Fitting a nanobody to a Streptomyces carrier domain

This site on a carrier domain-containing protein from Streptomyces poses a mixed chemical problem. Its helices set greasy leucines beside charged, mostly acidic side chains, so a binder must cover hydrocarbon without stranding charges away from water. Every structure and binding effect here is computed, not measured.

Target: MTVHQEPRSDTERLVAEIWQEVLGIDGVGAHDNFFELGGHSLLATQVANKIDLLTDVQIDLKFFFRNPTVADLARHLLDLLREES

Starting nanobody: QVQLVETGGGLVQAGGSLRLSCAASGRGVSIYNKAWFRQAPGTEREFVALIDVVSLPRYADSVKGRFVISRDNDKNMAYLQMNSLKSEDTAIYYCGAIYGRVRGRKITAELVDYWGQGTQVTVSS

Computed backbone of the complex, before any changes:
Amino acid sequence: MTVHQEPRSDTERLVAEIWQEVLGIDGVGAHDNFFELGGHSLLATQVANKIDLLTDVQIDLKFFFRNPTVADLARHLLDLLREES
Amino acid sequence: QVQLVETGGGLVQAGGSLRLSCAASGRGVSIYNKAWFRQAPGTEREFVALIDVVSLPRYADSVKGRFVISRDNDKNMAYLQMNSLKSEDTAIYYCGAIYGRVRGRKITAELVDYWGQGTQVTVSS
């Protein structure tokens, strides 16, 4: 029996891909913590800027720092995308 | 560099269906929006459908309700399911990759960063 930690949605996959690019690592999972993977505030800013570039949605850095997993950011991003038409 | 290869084109009778596939390869292909365009003889490439980086679709009015775009990021594939085909759908269909913001923008060929070679779709009768 294998434990599976891959991203579970297209939004989670996008966020994970952005983290991998910014952090220079592979295999980012949905419940990984950005700061435990070597992230810090400058890199978090780069992640937020990349999300804005790709989706036109600005993630609040205070939210990111308090909710530092791929799943949390992806859920928040999806909620924000649904608020706009 | 991103490379795109279309497959699935062919000859089909009006009212029929075809499914086009676009295989993407290269660095960072999953973070590109994927789009289908088509070009009939004597016309410019026209937008057909787009699926953005979070898998939200958009369609040209002429195909809405008949075509369905999707993507599979595990396989780096984009698909165009074409149903209820009409003779006016006859064209070369091109897969395109678009980097960056697409929300709120008119999708034109000028936004496309990378093109596939195209696949012919011919709808008879």

Numbering runs sequentially along each chain. Target residues are always labelled as such; all others are the nanobody's. Each round alters the running best, and only improvements carry forward.

Round 1. Is the I31W, V54N variant predicted to bind more strongly than the starting design? Result: No, far more weakly. I31 in CDR1 lies against target L14, E17 and L54, while V54 in CDR2 meets target T11 and L81. The variant finds no reliable placement. Tryptophan may crowd its site, or asparagine may suit greasy neighbours poorly.

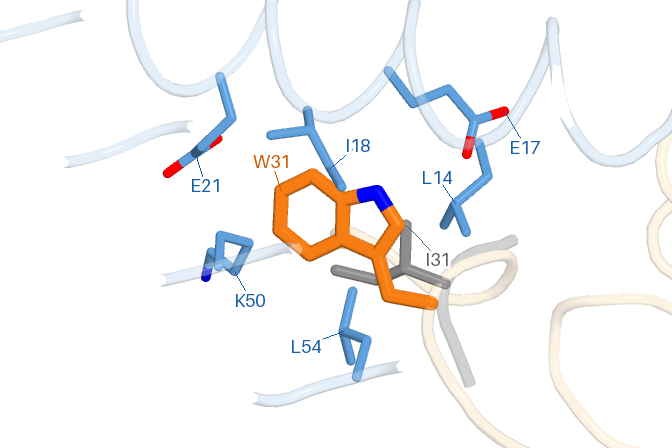
I31W near target L14, E17 and L54, with the old side chain gray, the new one orange and target residues blue. These views use one predicted model apiece and draw its polar contacts as dashes; a bond that most other predictions lack is treated as absent in the text.

Round 2. How does predicted binding shift, if at all, with S55K and R103L? Result: It hardly shifts. In CDR2, K55 replaces serine's hydrogen bond to target D10 with a salt bridge. In CDR3, L103 rests against target D56 but gives up arginine's salt bridges to target D56 and E84. Gains and losses may cancel.

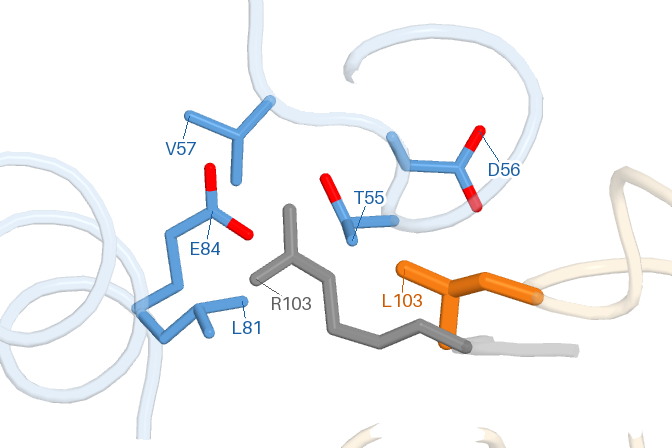
R103L near target D56, L81 and E84.

Round 3. How do I31T and G100L change modelled binding? Result: They erode it severely. No dependable complex emerges. Threonine offers less hydrocarbon to target L14 and L54, while leucine adds bulk in CDR3 where glycine only grazes target L53 and L54. Either could be responsible.

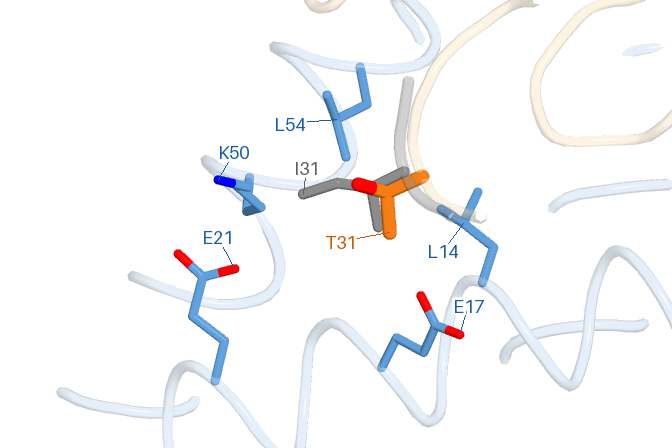
I31T near target L14, E17 and L54.

Round 4. Is the G100V, R101S variant a stronger predicted binder than the running best? Result: No, about equivalent. V100 merely brushes target L53. S101, also in CDR3, loses arginine's salt bridges to target D52 and D56, but keeps the backbone hydrogen bond to target L53 and nestles against target L54, T55 and D56. Those bridges appear dispensable.

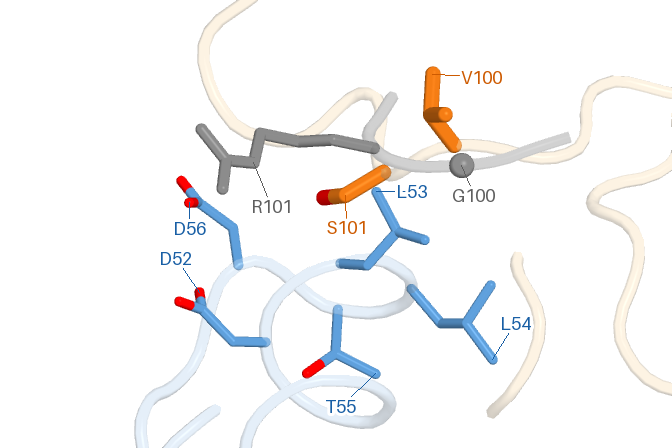
R101S and G100V near target D52, L53 and D56.

Round 5. Which way, if any, do S30R and I31R move computed binding? Result: It stays about level. These CDR1 arginines form salt bridges, R30 with target E17 and R31 with target E21. R31 still touches target L54 but leaves target L14, and Y99 loses its hydrogen bond to target K50. The new pairings may only repay those losses.

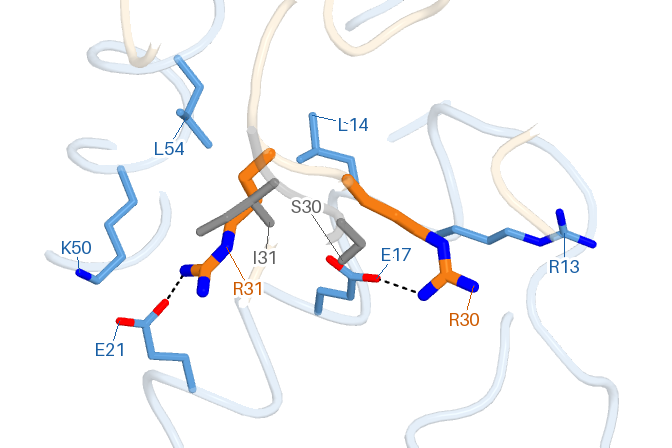
I31R and S30R near target E17, E21 and L54.

Round 6. What do G28R and R101S do to predicted binding? Result: They boost it greatly, and both join the running best. G28 in CDR1 has no lasting contact, whereas R28 forms a salt bridge with target E17 and lies along target Q20 and E21. S101 again trades away its salt bridges while keeping the backbone bond to target L53. Round 4 makes R28 the likelier source of the gain, although neither swap is tested alone.

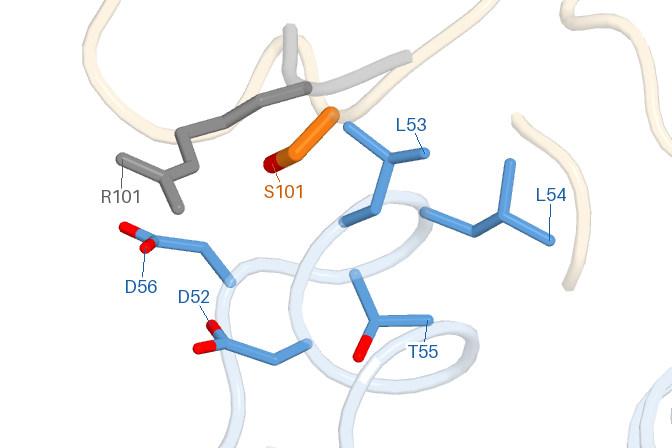
R101S near target D52, L53, T55 and D56.

Round 7. Is the I31L variant expected to bind more strongly than the running best? Result: Yes, more strongly, and L31 is kept. Leucine retains target E17 and L54 but lets go of target L14, while Y99 slips off target L53. Lost contacts do not explain a gain; leucine's branch, farther from the backbone, may simply fit more comfortably.

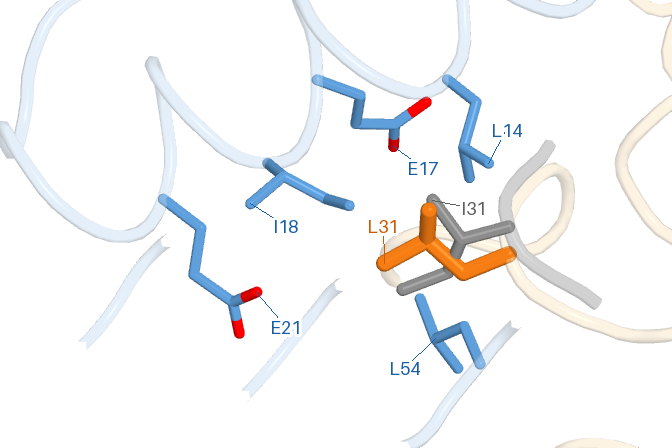
I31L near target L14, E17 and L54.

Round 8. How does modelled binding shift with S30T and R105K? Result: It holds about steady. Threonine, like serine, only skims target E17, and neither arginine nor lysine at CDR3 position 105 holds on to the target. Both are conservative swaps outside the main contact area.

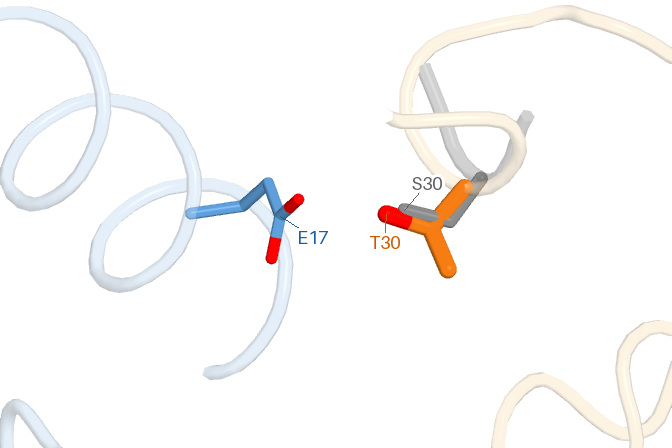
S30T near target E17.

Round 9. How do G100S and S101P affect computed binding? Result: They erode it sharply. The variant has no trustworthy docking position. Proline lacks a backbone NH and restricts the loop's shape, which could disrupt the hydrogen bond from position 101 to target L53. Serine at 100, beside target L53 and L54, may contribute too.

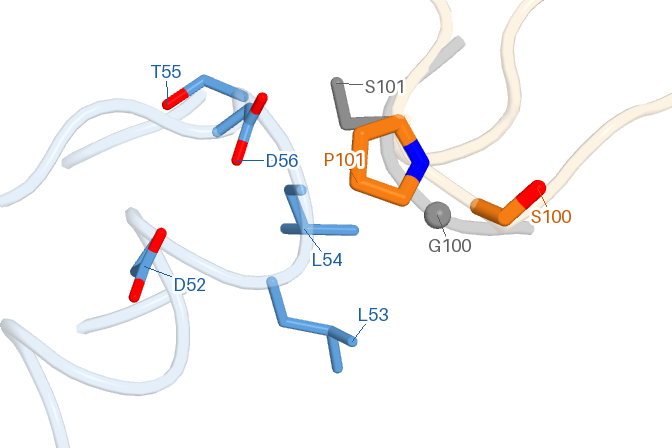
S101P and G100S near target L53, L54 and D56.

Round 10. Is the Y99S, G100S variant a stronger predicted binder than the running best? Result: No, much weaker. Y99 in CDR3 hydrogen-bonds to target K50 and leans on target L54. S99 loses the bond and scarcely reaches that leucine, while S100 only brushes target L53. L31 also leaves target L54, and S101 no longer rests on target D56. Losing the ring plausibly loosens the whole patch, though G100S clouds the attribution.

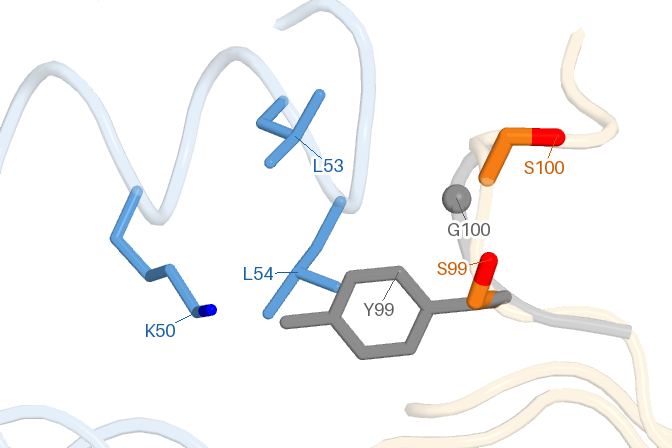
Y99S and G100S near target K50, L53 and L54.

Round 11. What shift, if any, is expected from R28N and L31N? Result: A large one, downward. N28, shorter and uncharged, loses the salt bridge to target E17 and the contact with target E21. N31 stays beside target L54 but also leaves target E17. CDR1 thus releases the acidic helix, though the cost cannot be divided between the swaps.

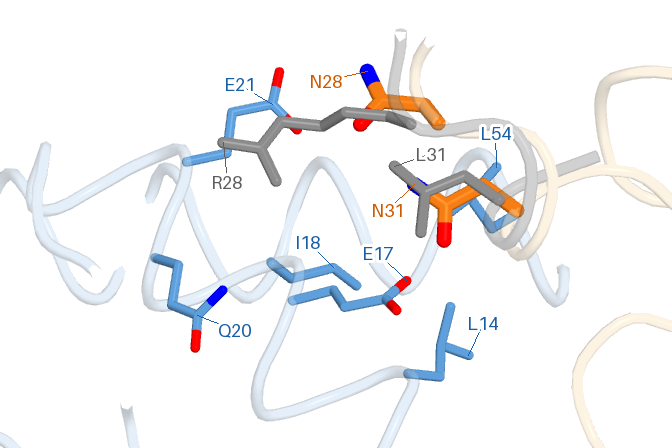
L31N and R28N near target E17, E21 and L54.

Round 12. How does S30T alone change predicted binding? Result: It leaves binding essentially as is. Both side chains make only glancing contact with target E17, so the extra methyl group apparently finds nothing useful to cover.

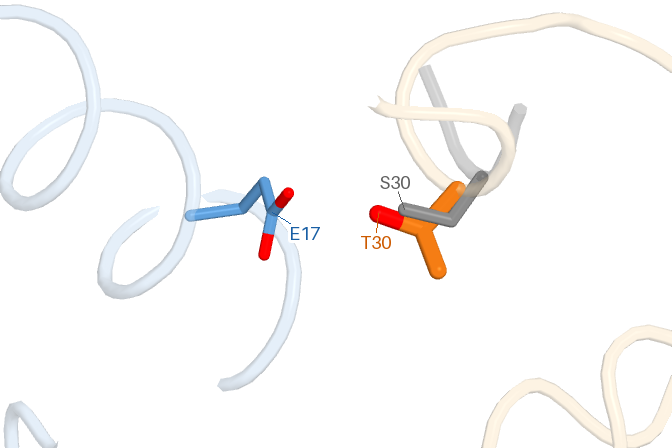
S30T near target E17.

Round 13. Is the S30R, L31I variant modelled as a stronger binder than the running best? Result: No, far weaker. R30 gains a salt bridge to target E17 and Y99 regains target L53, but I31 loses leucine's contact with target L54. Round 7 already favors leucine here. R30 may also compete with R28, which pairs with the same glutamate.

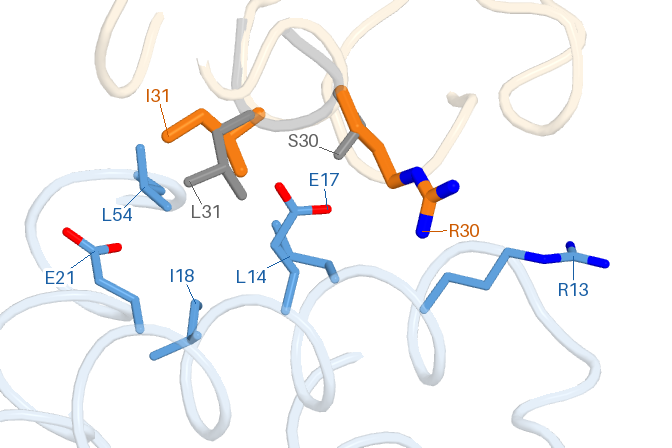
L31I and S30R near target E17 and L54.

Round 14. Does computed binding shift with R105K alone? Result: Not appreciably. The swap keeps the positive charge, and neither side chain has a persistent partner on the target, consistent with round 8.

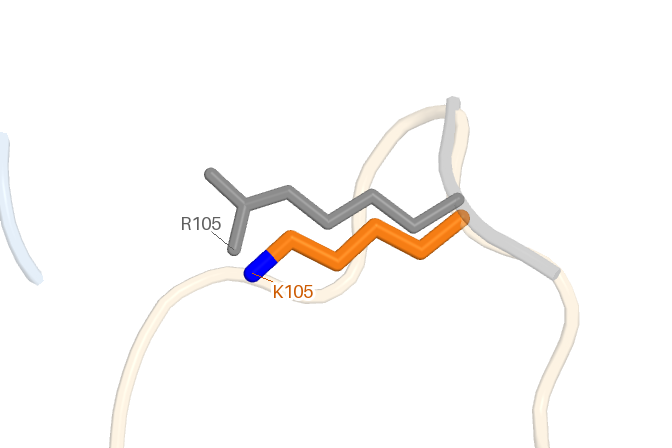
R105K, with no target residue close enough to draw.

Round 15. How do V29P and S55G change expected binding? Result: They boost it, and both carry forward. Position 29 in CDR1 stays clear of the target before and after, while G55 gives up serine's hydrogen bond to target D10 and now hardly meets it. Contacts do not explain the gain. Proline might steady CDR1, or glycine might ease the CDR2 turn.

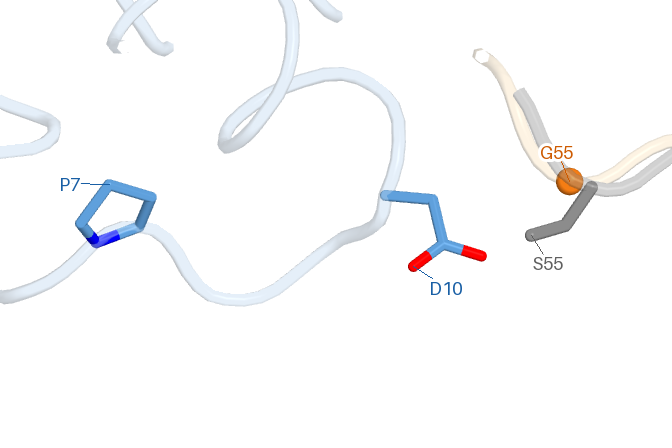
S55G near target P7 and D10.

Round 16. Is the R103G variant predicted to bind more strongly than the running best? Result: No, more weakly. By now R103 hydrogen-bonds to the backbone of target T55, lies against target L81 and E84, and forms a salt bridge with the latter. Glycine loses all this and just grazes target D56. Since leucine is tolerated alongside S55K in round 2, having a substantial side chain may matter more than its charge.

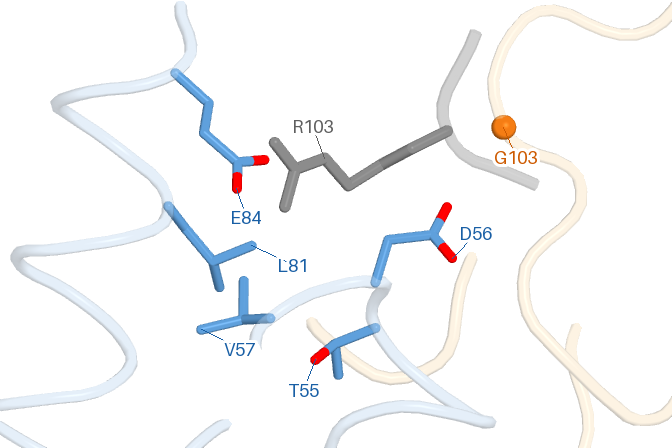
R103G near target T55, L81 and E84.

Round 17. How does modelled binding move with S30G and L31F? Result: It barely moves. G30 remains peripheral. F31 keeps target E17 and L54 and spreads onto target L14, I18 and E21, while R28 gains a salt bridge to target E21. An aromatic ring can evidently fit, at least beside glycine, but the broader contact brings no clear advantage.

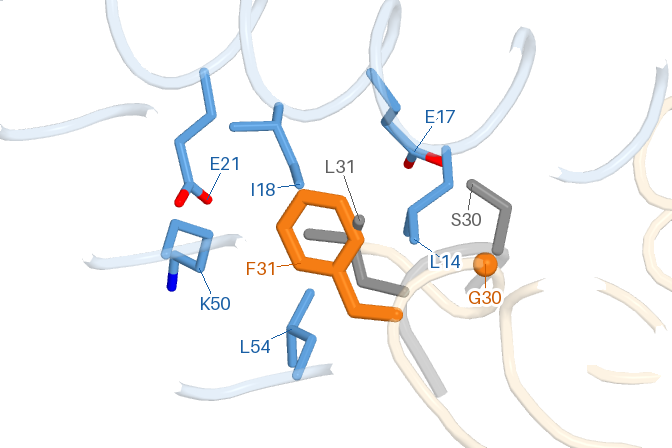
L31F and S30G near target L14, I18 and L54.

Round 18. What does S101G do to predicted binding? Result: It erodes it. The backbone bond to target L53 survives, but serine's snug contact with target T55 and D56 disappears, along with its hydrogen bond to the latter. New backbone bonds from V102 and R103 to target D56 apparently fail to compensate, and glycine may also slacken the loop.

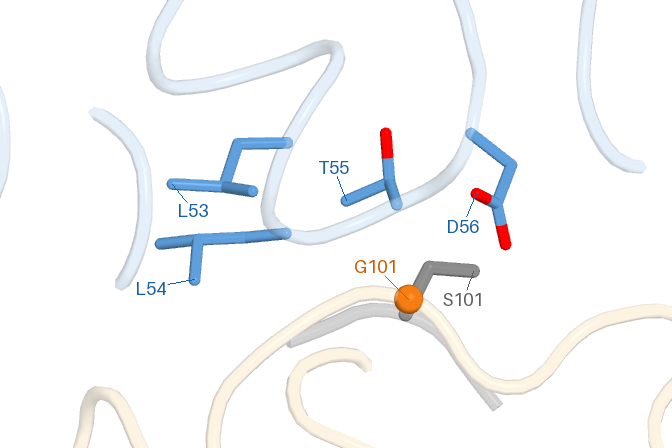
S101G near target L53, T55 and D56.

The overall best is the round 15 design, carrying G28R, V29P, I31L, S55G and R101S. It has a confidently modelled interface and is predicted to bind far better than the start.

Final nanobody: QVQLVETGGGLVQAGGSLRLSCAASGRRPSLYNKAWFRQAPGTEREFVALIDVVGLPRYADSVKGRFVISRDNDKNMAYLQMNSLKSEDTAIYYCGAIYGSVRGRKITAELVDYWGQGTQVTVSS

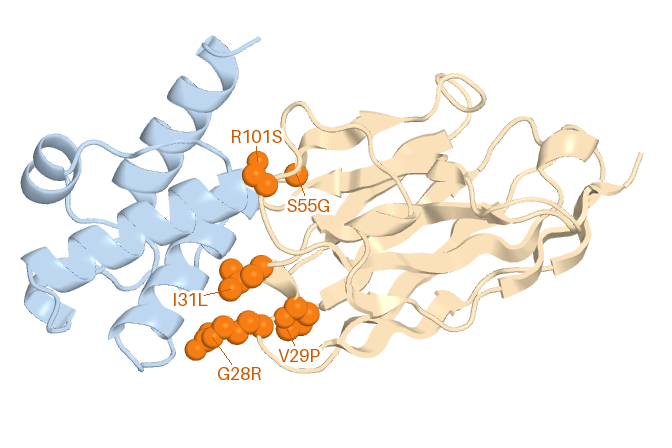
The final complex, with the target pale blue, the nanobody pale orange and side chains that differ from the start as orange spheres.

What does this target want? In CDR1, the predictions favor a long, positive side chain at 28 to reach target E17 and E21, and leucine at 31 against target L54, with phenylalanine comparable when paired with G30. In CDR3, they favor Y99 spanning target K50 and L54, a serine at 101 that meets target D56 while its backbone bonds to target L53, and a sizeable side chain such as arginine at 103 near target L81 and E84.

V53 and V54 cover target L14, T11 and L81, and framework D74 pairs with target R13, though none is tested alone. P29 and G55 are favored as a pair, while conservative swaps at 30 and 105 make little difference.

The predictions argue against glycine at 101 or 103 and isoleucine at 31. More tentatively, because these swaps come in pairs, they disfavor asparagine at 28 or 54; tryptophan, threonine or asparagine at 31; serine at 99; serine or leucine at 100; proline at 101; and arginine at 30 alongside R28. An extra salt bridge to this acidic surface does not by itself improve predicted binding.